A minibinder against a bacterial SH3 domain-containing protein

A phenylalanine sits in a loop at the binding site of this target, an SH3 domain-containing protein from a Syntrophomonadaceae bacterium, with a tyrosine and a tryptophan on nearby strands. Every structure and binding change described here came from a computer model of the interface, and none was measured.

Target sequence, possibly one domain of the protein: MLFKVMVVEKAAVVVKQKNGGGSVSSKTTYIPPGTMLEVYGYANSEQTRFVAWNEQWSSTFFTVSITDCRPAY

Starting binder, 93 residues: SYLGKDGSLTIRFYRKNEKGRIEYYRMVISRKKKIIINRLLRGSPDKITYYIFLKKDGTVDPFLEINGKLRKISEKELAPFADIVKRALNFLQ

Modelled complex:
């Protein structure tokens, strides 16, 4: 874990799934404000999105915008 | 991240290594009880891939492949990824 953040705005989480025909579908869910996230890296070279994890909310790694979060104390 | 049709999870991430260099990685978490982490090259000819197998006793058996040459590695050599691997194992449970 690099650091922790707290969601301060409803954060959209998009999980993409590769289908058998080569197409990609996506599922969007929302993380409510007040949720604590563990950060494990950045999702892009511009460093505008975190790669995050929260066991209670999802069993997978996901990405969130840094602007939807603030540092956790 | 995206979920494969076989239930595998793929994550691409940037992270600063222990020496301060920012590197780009792809991690695949396979339902066949293995985790693959490869460095996505940005002009280097070297192909570097970690293979991390989950054993029945809950411990990991990590290997490093450099340009097709595979060797077993220590926990110290895995340490830069120990944190993300721990969470990846939760996905496999």
């Amino acid at each position: 874990m690099l650091f922790k953040v707290m969601v301060v705005e409803k954060a959209a989480v998009v999980v993409k799934q590769k289908n058998g025909g080569g197409s990609v579908s996506s599922k969007t869910t929302y993380i409510p404000p007040g949720t604590m996230l563990e950060v494990y890296g950045y999702a892009n070279s511009e460093q505008t999105r975190f790669v995050a994890w929260n066991e209670q909310w999802s069993s997978t790694f996901f990405t969130v915008s840094i602007t939807d979060c603030r540092p956790a104390y | 991240s995206y979920l494969g049709k076989d239930g595998s999870l793929t994550i691409r991430f940037y992270r600063k290594n222990e020496k301060g260099r920012i590197e780009y990685y792809r991690m695949v978490i396979s339902r066949k009880k293995k985790i693959i982490i490869n460095r996505l090259l940005r002009g280097s000819p070297d192909k570097i891939t970690y293979y991390i197998f989950l054993k029945k006793d809950g411990t990991v058996d990590p290997f490093l492949e450099i340009n097709g040459k595979l060797r077993k590695i220590s926990e110290k050599e895995l340490a830069p990824f120990a944190d993300i691997v721990k969470r990846a194992l939760n996905f496999l449970q």

That phenylalanine, the target's Phe61, was initially surrounded by the binder's Ile11, Met27, Ile29, Ile84 and Arg87. The binder's second strand paired with the target's backbone at Tyr42, and its second helix lay across the target's Tyr40. Each variant carried replacements in the binder and was compared with the parent, the best design up to that point.

1. Tyrosine 2 to histidine was combined with arginine 15 to alanine. Tyr2 had rested against the target's Lys16 and Lys18, while Arg15 had touched the target's Leu2 and hydrogen-bonded to the backbone of its Tyr40. Computed binding went down, and the parent stayed. His2 found no lasting partner, Ala15 only grazed the target's Tyr40, and the binder's Leu3 lost its backbone pairing. Both smaller side chains gave up contacts, so either could have been responsible.

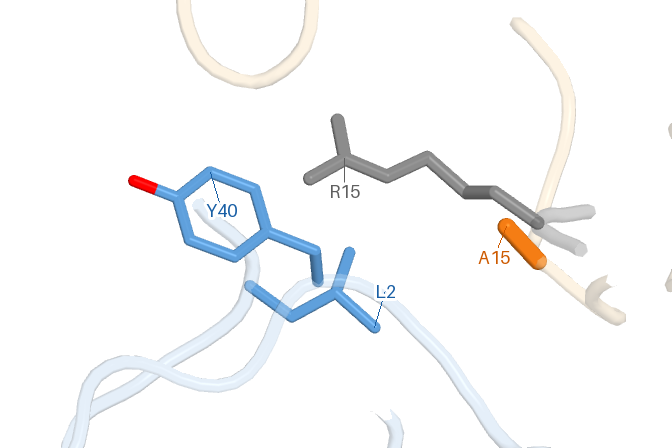
Arginine 15 to alanine, with the old side chain in gray, the new one in orange and the target's Leu2 and Tyr40 in blue. Throughout, dashed lines are the polar contacts of just the one model drawn; the text counts only contacts that most of the models share.

2. The replacement asparagine 38 to leucine changed a residue on the binder's fourth strand that had no regular contact with the target. It was predicted to be tolerated, without displacing the parent. Leu38 also stayed clear of the target, so the added hydrophobic surface probably had nothing there to bury against.

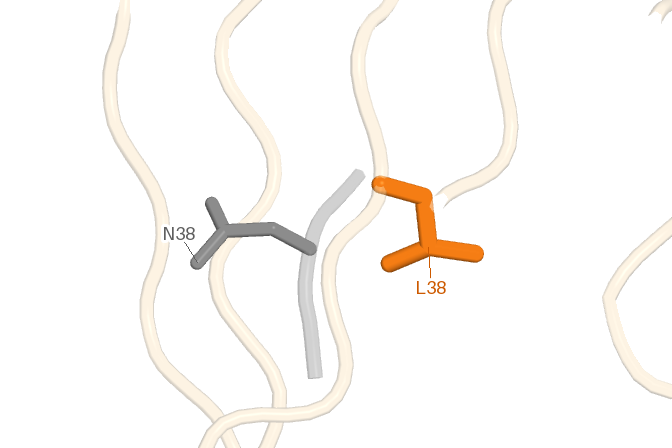
Asparagine 38 to leucine, with no target residue near enough to draw.

3. On the second helix, asparagine 90 to histidine altered a side chain that had just brushed the target's Trp53. The variant was about as likely to bind, by the model, and was set aside. The histidine ring did settle against that tryptophan, but the fuller contact apparently added little.

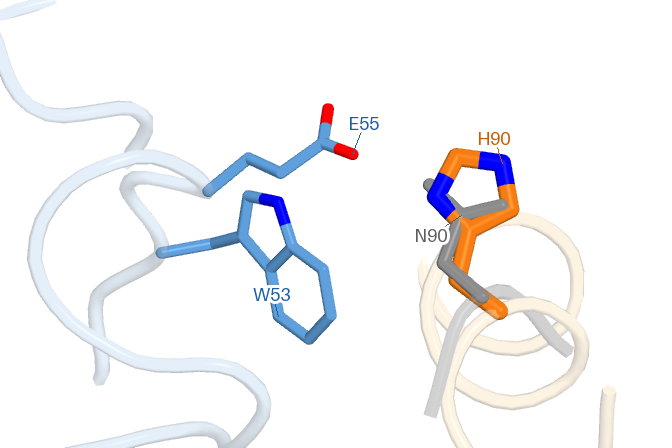
Asparagine 90 to histidine beside the target's Trp53 and Glu55.

4. Isoleucine 84 to tryptophan enlarged a helix residue that had lain against both Tyr40 and Phe61 of the target. This was predicted to be damaging and was dropped. The model could not place the variant reliably, so its contacts were unknown. A plausible explanation is that the space beside the target's two rings suited isoleucine but could not hold a bulky indole.

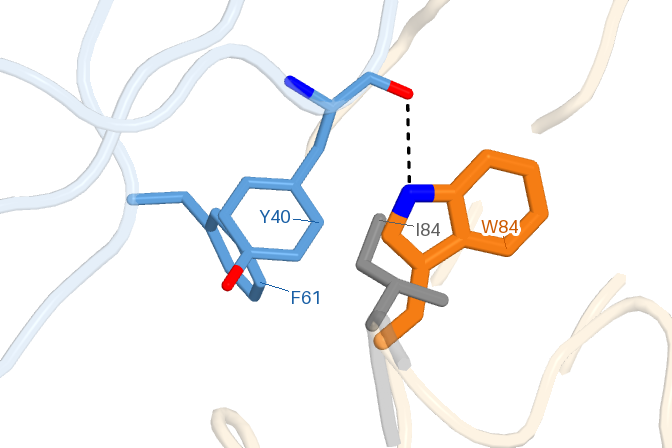
Isoleucine 84 to tryptophan near the target's Tyr40 and Phe61.

5. Tyrosine 2 to tryptophan changed the first-strand ring lying on the target's Lys16 and Lys18. Computed binding held roughly level, and the parent was retained. Trp2 kept both lysine contacts and also reached the target's Val24. Either large ring seemed able to cover the lysines' hydrocarbon stems, which the smaller histidine had not done in variant 1.

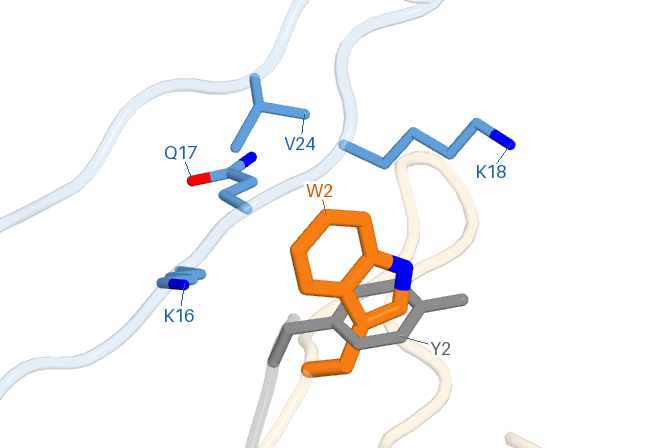
Tyrosine 2 to tryptophan with the target's Lys16, Gln17, Lys18 and Val24.

6. In a binder loop, glutamate 18 to serine removed a negative charge that had no persistent partner on the target. The replacement was predicted to be neutral and was not kept. Ser18 made no lasting contact either, suggesting that this position lay outside the interface.

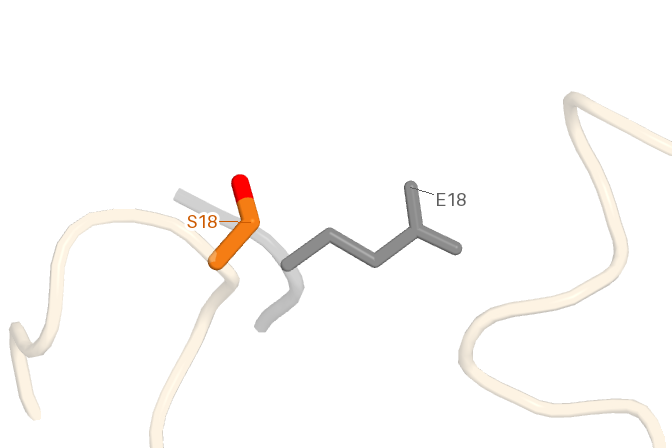
Glutamate 18 to serine, with no target residue within drawing range.

7. Near the end of the second helix, phenylalanine 91 to threonine replaced a ring that had leaned on the target's Thr60. The variant was more likely to bind, by the model, and became the parent. Thr91 touched the target's Trp53 and Thr60 and hydrogen-bonded to the backbone of its Ser59. The binder's Ile22 also met the target's Gln47, although Leu3 of the binder lost its backbone pairing. A small side chain with a hydroxyl probably suited this polar stretch of loop better than a large nonpolar ring.

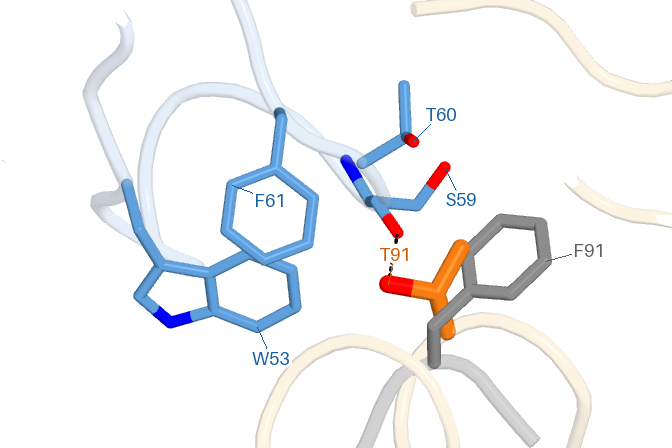
Phenylalanine 91 to threonine among the target's Trp53, Ser59, Thr60 and Phe61.

8. Lysine 16 to arginine kept the positive charge on a second-strand residue that had made only glancing contact with the target's Gln47. Computed binding was essentially unchanged, so the parent stood. Arg16 formed a hydrogen bond to that glutamine. Such bonds compete with water at a protein surface, which may explain the lack of benefit.

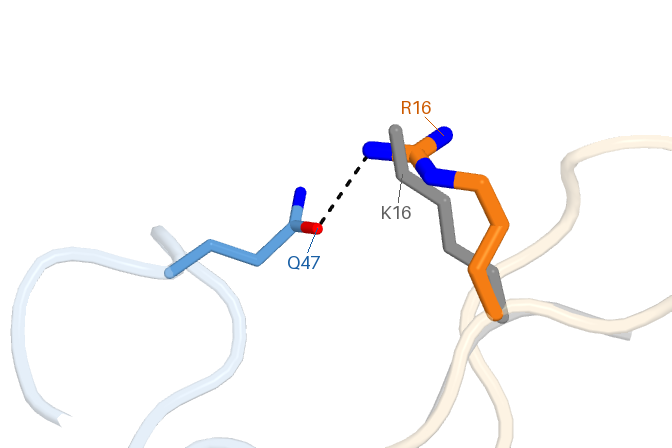
Lysine 16 to arginine next to the target's Gln47.

9. Phenylalanine 13 to tryptophan enlarged a second-strand side chain that, in this parent, lightly touched the target's Tyr40, Tyr42 and Val51. Computed binding fell sharply, and the variant was discarded. Trp13 pressed against the target's Gly41. The size of the loss suggested that phenylalanine fitted a closely shaped space despite its light contacts, and that the larger ring crowded the target's strand.

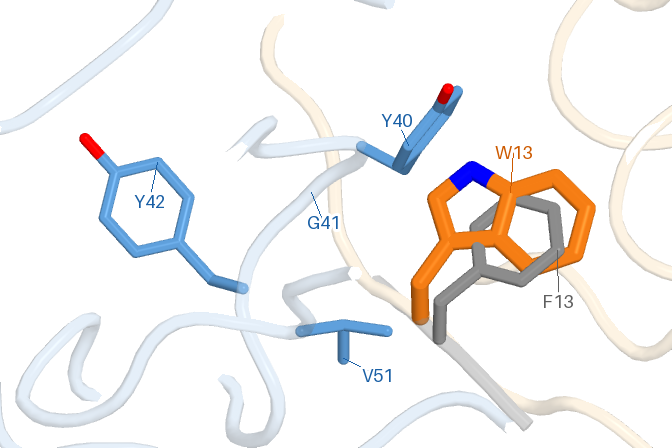
Phenylalanine 13 to tryptophan with the target's Tyr40, Gly41, Tyr42 and Val51.

10. Arginine 15 to isoleucine replaced the side chain that touched the target's Leu2 and bonded to the backbone of its Tyr40. The model rated this variant less likely to bind, and the parent remained. Ile15 merely skimmed the target's Tyr40 and Gly41. Like alanine earlier, isoleucine lacked arginine's reach and hydrogen-bonding group, and this time the loss could be traced to position 15 alone.

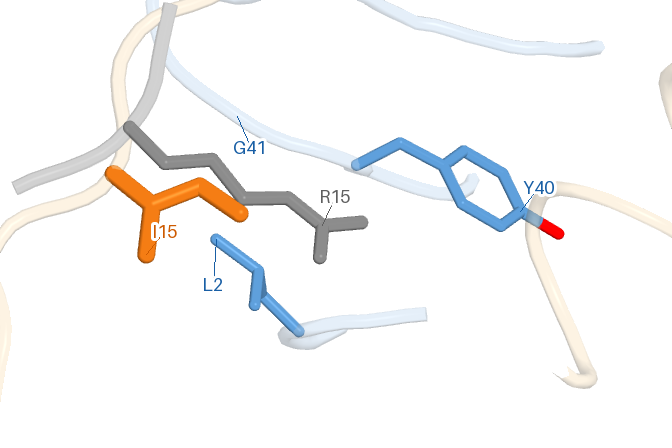
Arginine 15 to isoleucine near the target's Leu2, Tyr40 and Gly41.

11. Isoleucine 22 to leucine and tyrosine 24 to serine were made together on the third strand. Ile22 had contacted the target's Ser45 and Gln47, while Tyr24 had no regular partner. The pair was predicted to be advantageous, and both replacements entered the new parent. Leu22 kept the same neighbours and Ser24 remained free of the target. Elsewhere, the binder's Met27 and Ile29 regained contact with the target's Phe61, as did the binder's Leu9 with the target's Thr60. The sheet may have seated better, but neither replacement could be credited alone.

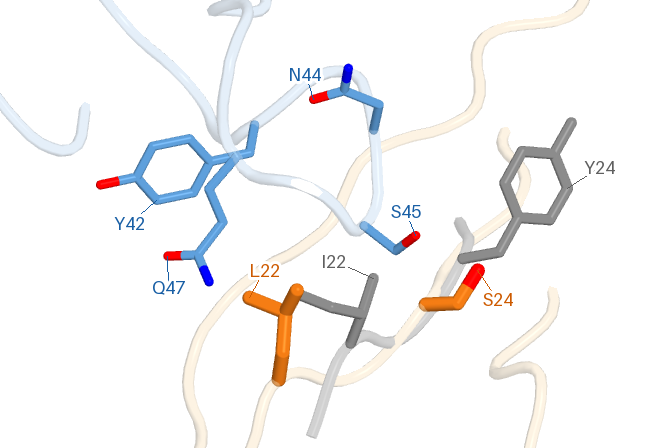
Isoleucine 22 to leucine and tyrosine 24 to serine, with the target's Tyr42, Asn44, Ser45 and Gln47.

12. Arginine 87 to proline changed a well-connected helix residue. Arg87 had formed a salt bridge with the target's Glu38, hydrogen-bonded to its Tyr40, and lain against its Tyr40, Trp53 and Phe61. Computed binding dropped, and the parent was kept. Pro87 still touched those aromatic residues but made neither polar interaction, and the binder's Thr91 and Gln93 lost backbone hydrogen bonds to the target's Lys18. The missing charge and proline's tendency to distort helices probably both contributed.

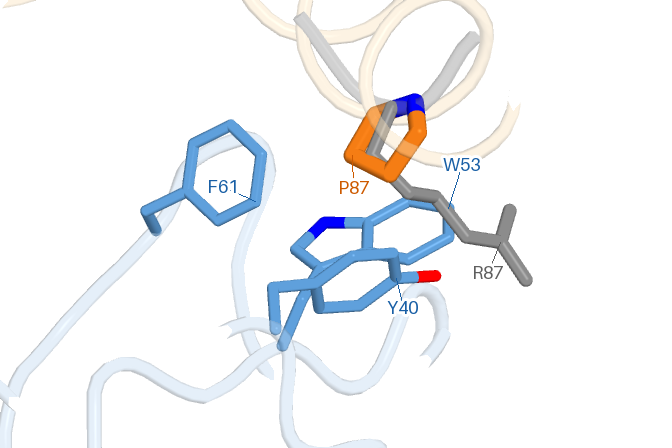
Arginine 87 to proline by the target's Tyr40, Trp53 and Phe61, with the old binder overlaid on the new pose.

13. Leucine 9 to tyrosine accompanied leucine 22 to arginine. Leu9 had touched the target's Lys16 and Thr60, and Leu22 its Ser45 and Gln47. Together they were predicted to be damaging, and neither was carried forward. Tyr9 hydrogen-bonded to the target's backbone at Phe61, and Arg22 did so at Ser45. The binder's first strand paired with the target again, but Thr91 and Gln93 let go of the target's Lys18. The new bonds perhaps failed to repay that rearrangement, though the two replacements could not be separated.

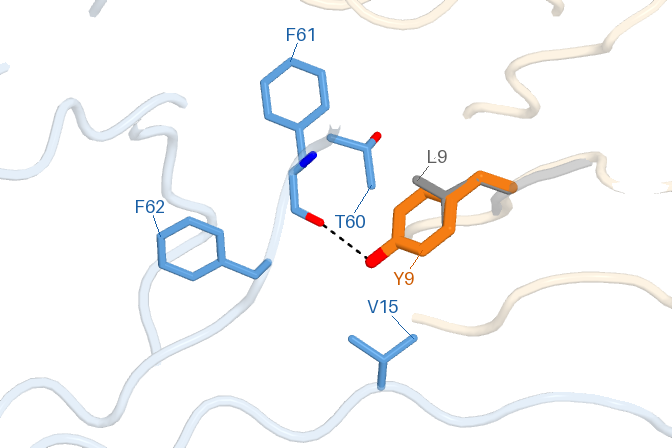
Leucine 9 to tyrosine with the target's Val15, Thr60, Phe61 and Phe62, the old binder superposed on the new pose.

14. Leucine 9 to phenylalanine was paired with phenylalanine 13 to asparagine. The leucine had contacted the target's Lys16 and Thr60, and the phenylalanine had grazed its Tyr40, Tyr42 and Val51. This variant was far less likely to bind, by the model, and was rejected. The binder shifted, with Phe9 meeting the target's Val51, Phe61 and Phe62, and Asn13 bonding to the backbone of its Tyr40. The binder's Tyr14 lost its backbone pairing with the target's Tyr42. Moving bulk from position 13 to position 9 may have pulled the strand out of alignment.

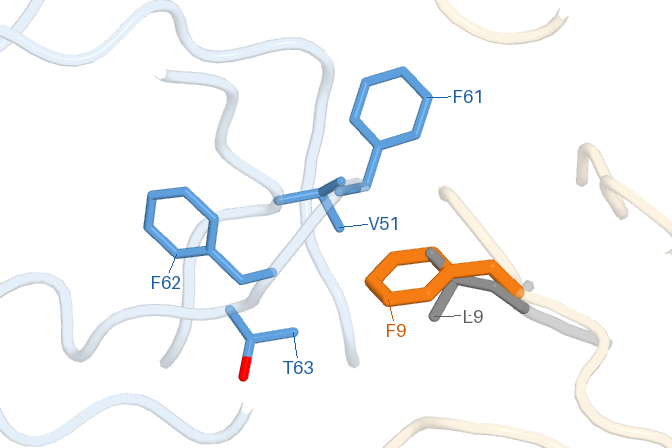
Leucine 9 to phenylalanine with the target's Val51, Phe61, Phe62 and Thr63, the old binder overlaid on the new pose.

15. Phenylalanine 13 to arginine came with leucine 92 to tyrosine. Both original residues had made only faint contacts, Phe13 with the target's Tyr40, Tyr42 and Val51, and Leu92 with its Lys18. Computed binding went down steeply, leaving the parent in place. No dependable bound arrangement emerged. A charge in the largely nonpolar space at position 13 was a likely cause, given the earlier variants there, but Tyr92 may have contributed.

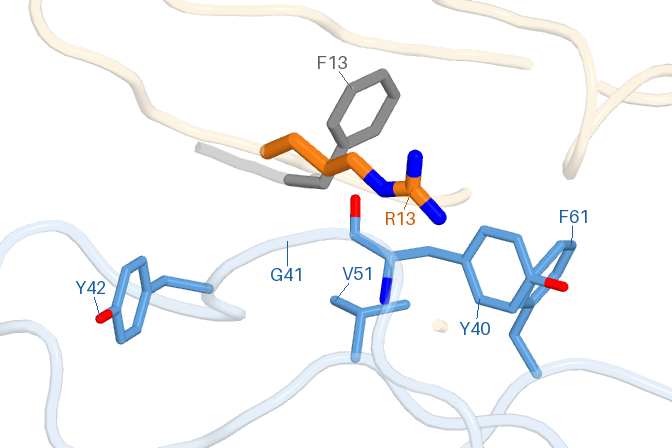
Phenylalanine 13 to arginine near the target's Tyr40, Gly41, Tyr42, Val51 and Phe61, with the variant superposed on the earlier design's pose.

16. Arginine 15 to asparagine was tried with alanine 88 to tryptophan. Arg15 had engaged the target's Leu2 and Tyr40 backbone, while Ala88 had just reached its Phe61. The combination was predicted to be severely damaging and was not adopted. The binder moved, Trp88 found no stable target contact, and the binder's Met27 left the target's Phe61. Asn15 bonded to the target's backbone at Tyr40 and Tyr42, so hydrogen bonding from this position did not rescue the pair. Arginine's length may have mattered, or the tryptophan may have disturbed the helix's packing.

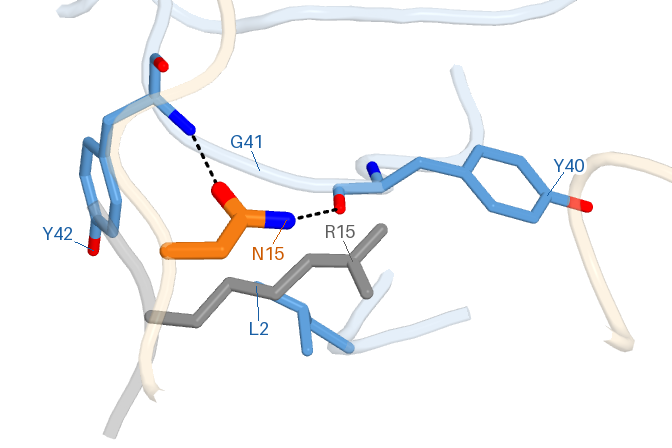
Arginine 15 to asparagine with the target's Leu2, Tyr40, Gly41 and Tyr42.

17. Leucine 92 to glutamine put a polar side chain where leucine had brushed the target's Lys18. The variant was less likely to bind, by the model, so the parent stayed. Gln92 had no consistent target contact. The binder's Asn90 came away from the target's Trp53, and Thr91 lost hydrogen bonds to the target's Lys18 and Thr60. Leucine may have helped hold the end of the helix in position for its neighbours.

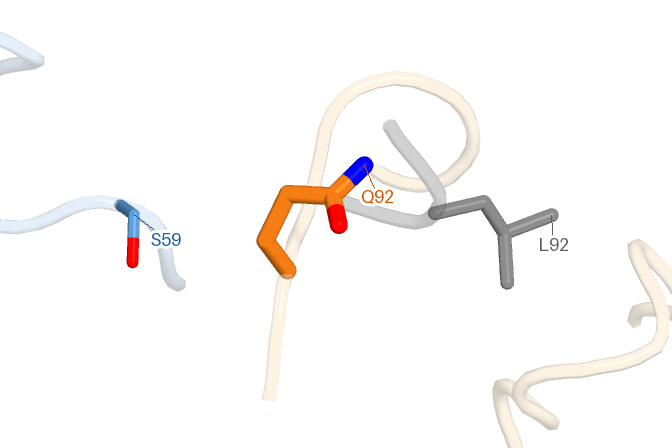
Leucine 92 to glutamine near the target's Ser59, with the old binder overlaid on the new pose.

The best design overall was variant 11, carrying phenylalanine 91 to threonine, isoleucine 22 to leucine and tyrosine 24 to serine. It was far more likely to bind than the starting design, by the model, and its interface was predicted with confidence.

Final binder: SYLGKDGSLTIRFYRKNEKGRLESYRMVISRKKKIIINRLLRGSPDKITYYIFLKKDGTVDPFLEINGKLRKISEKELAPFADIVKRALNTLQ

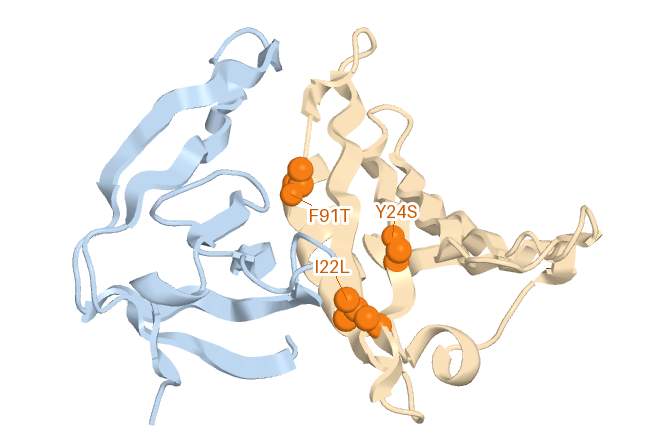
The whole final complex, with the target in pale blue, the binder in pale orange and side chains that differ from the start as orange spheres.

The predictions favored surrounding the target's Phe61 with medium-sized hydrophobic side chains, supplied by the binder's Ile11, Met27, Ile29 and Ile84. Along the target's strand from Tyr40 to Tyr42, they favored backbone pairing through the binder's Tyr14, flanked by phenylalanine at 13 and a long, hydrogen-bonding arginine at 15. On the helix, the preferred design had Asp83 against the target's Met1 and Tyr40, Arg87 joining its Glu38 and aromatic rings, a small hydroxyl-bearing threonine at 91 beside its Thr60, and nonpolar leucine at 92. Leucine at 22 with serine at 24 was favored as a pair.

The predictions argued against tryptophan at binder positions 13 and 84, proline at 87, shorter side chains at 15 and glutamine at 92. Rings at 9, polar residues at 13 and tryptophan at 88 also fared poorly, though only in combinations. Extra contacts from positions 2, 16 and 90 brought no clear computed gain, so the predictions favored a close fit around the target's aromatic residues over additions at the rim.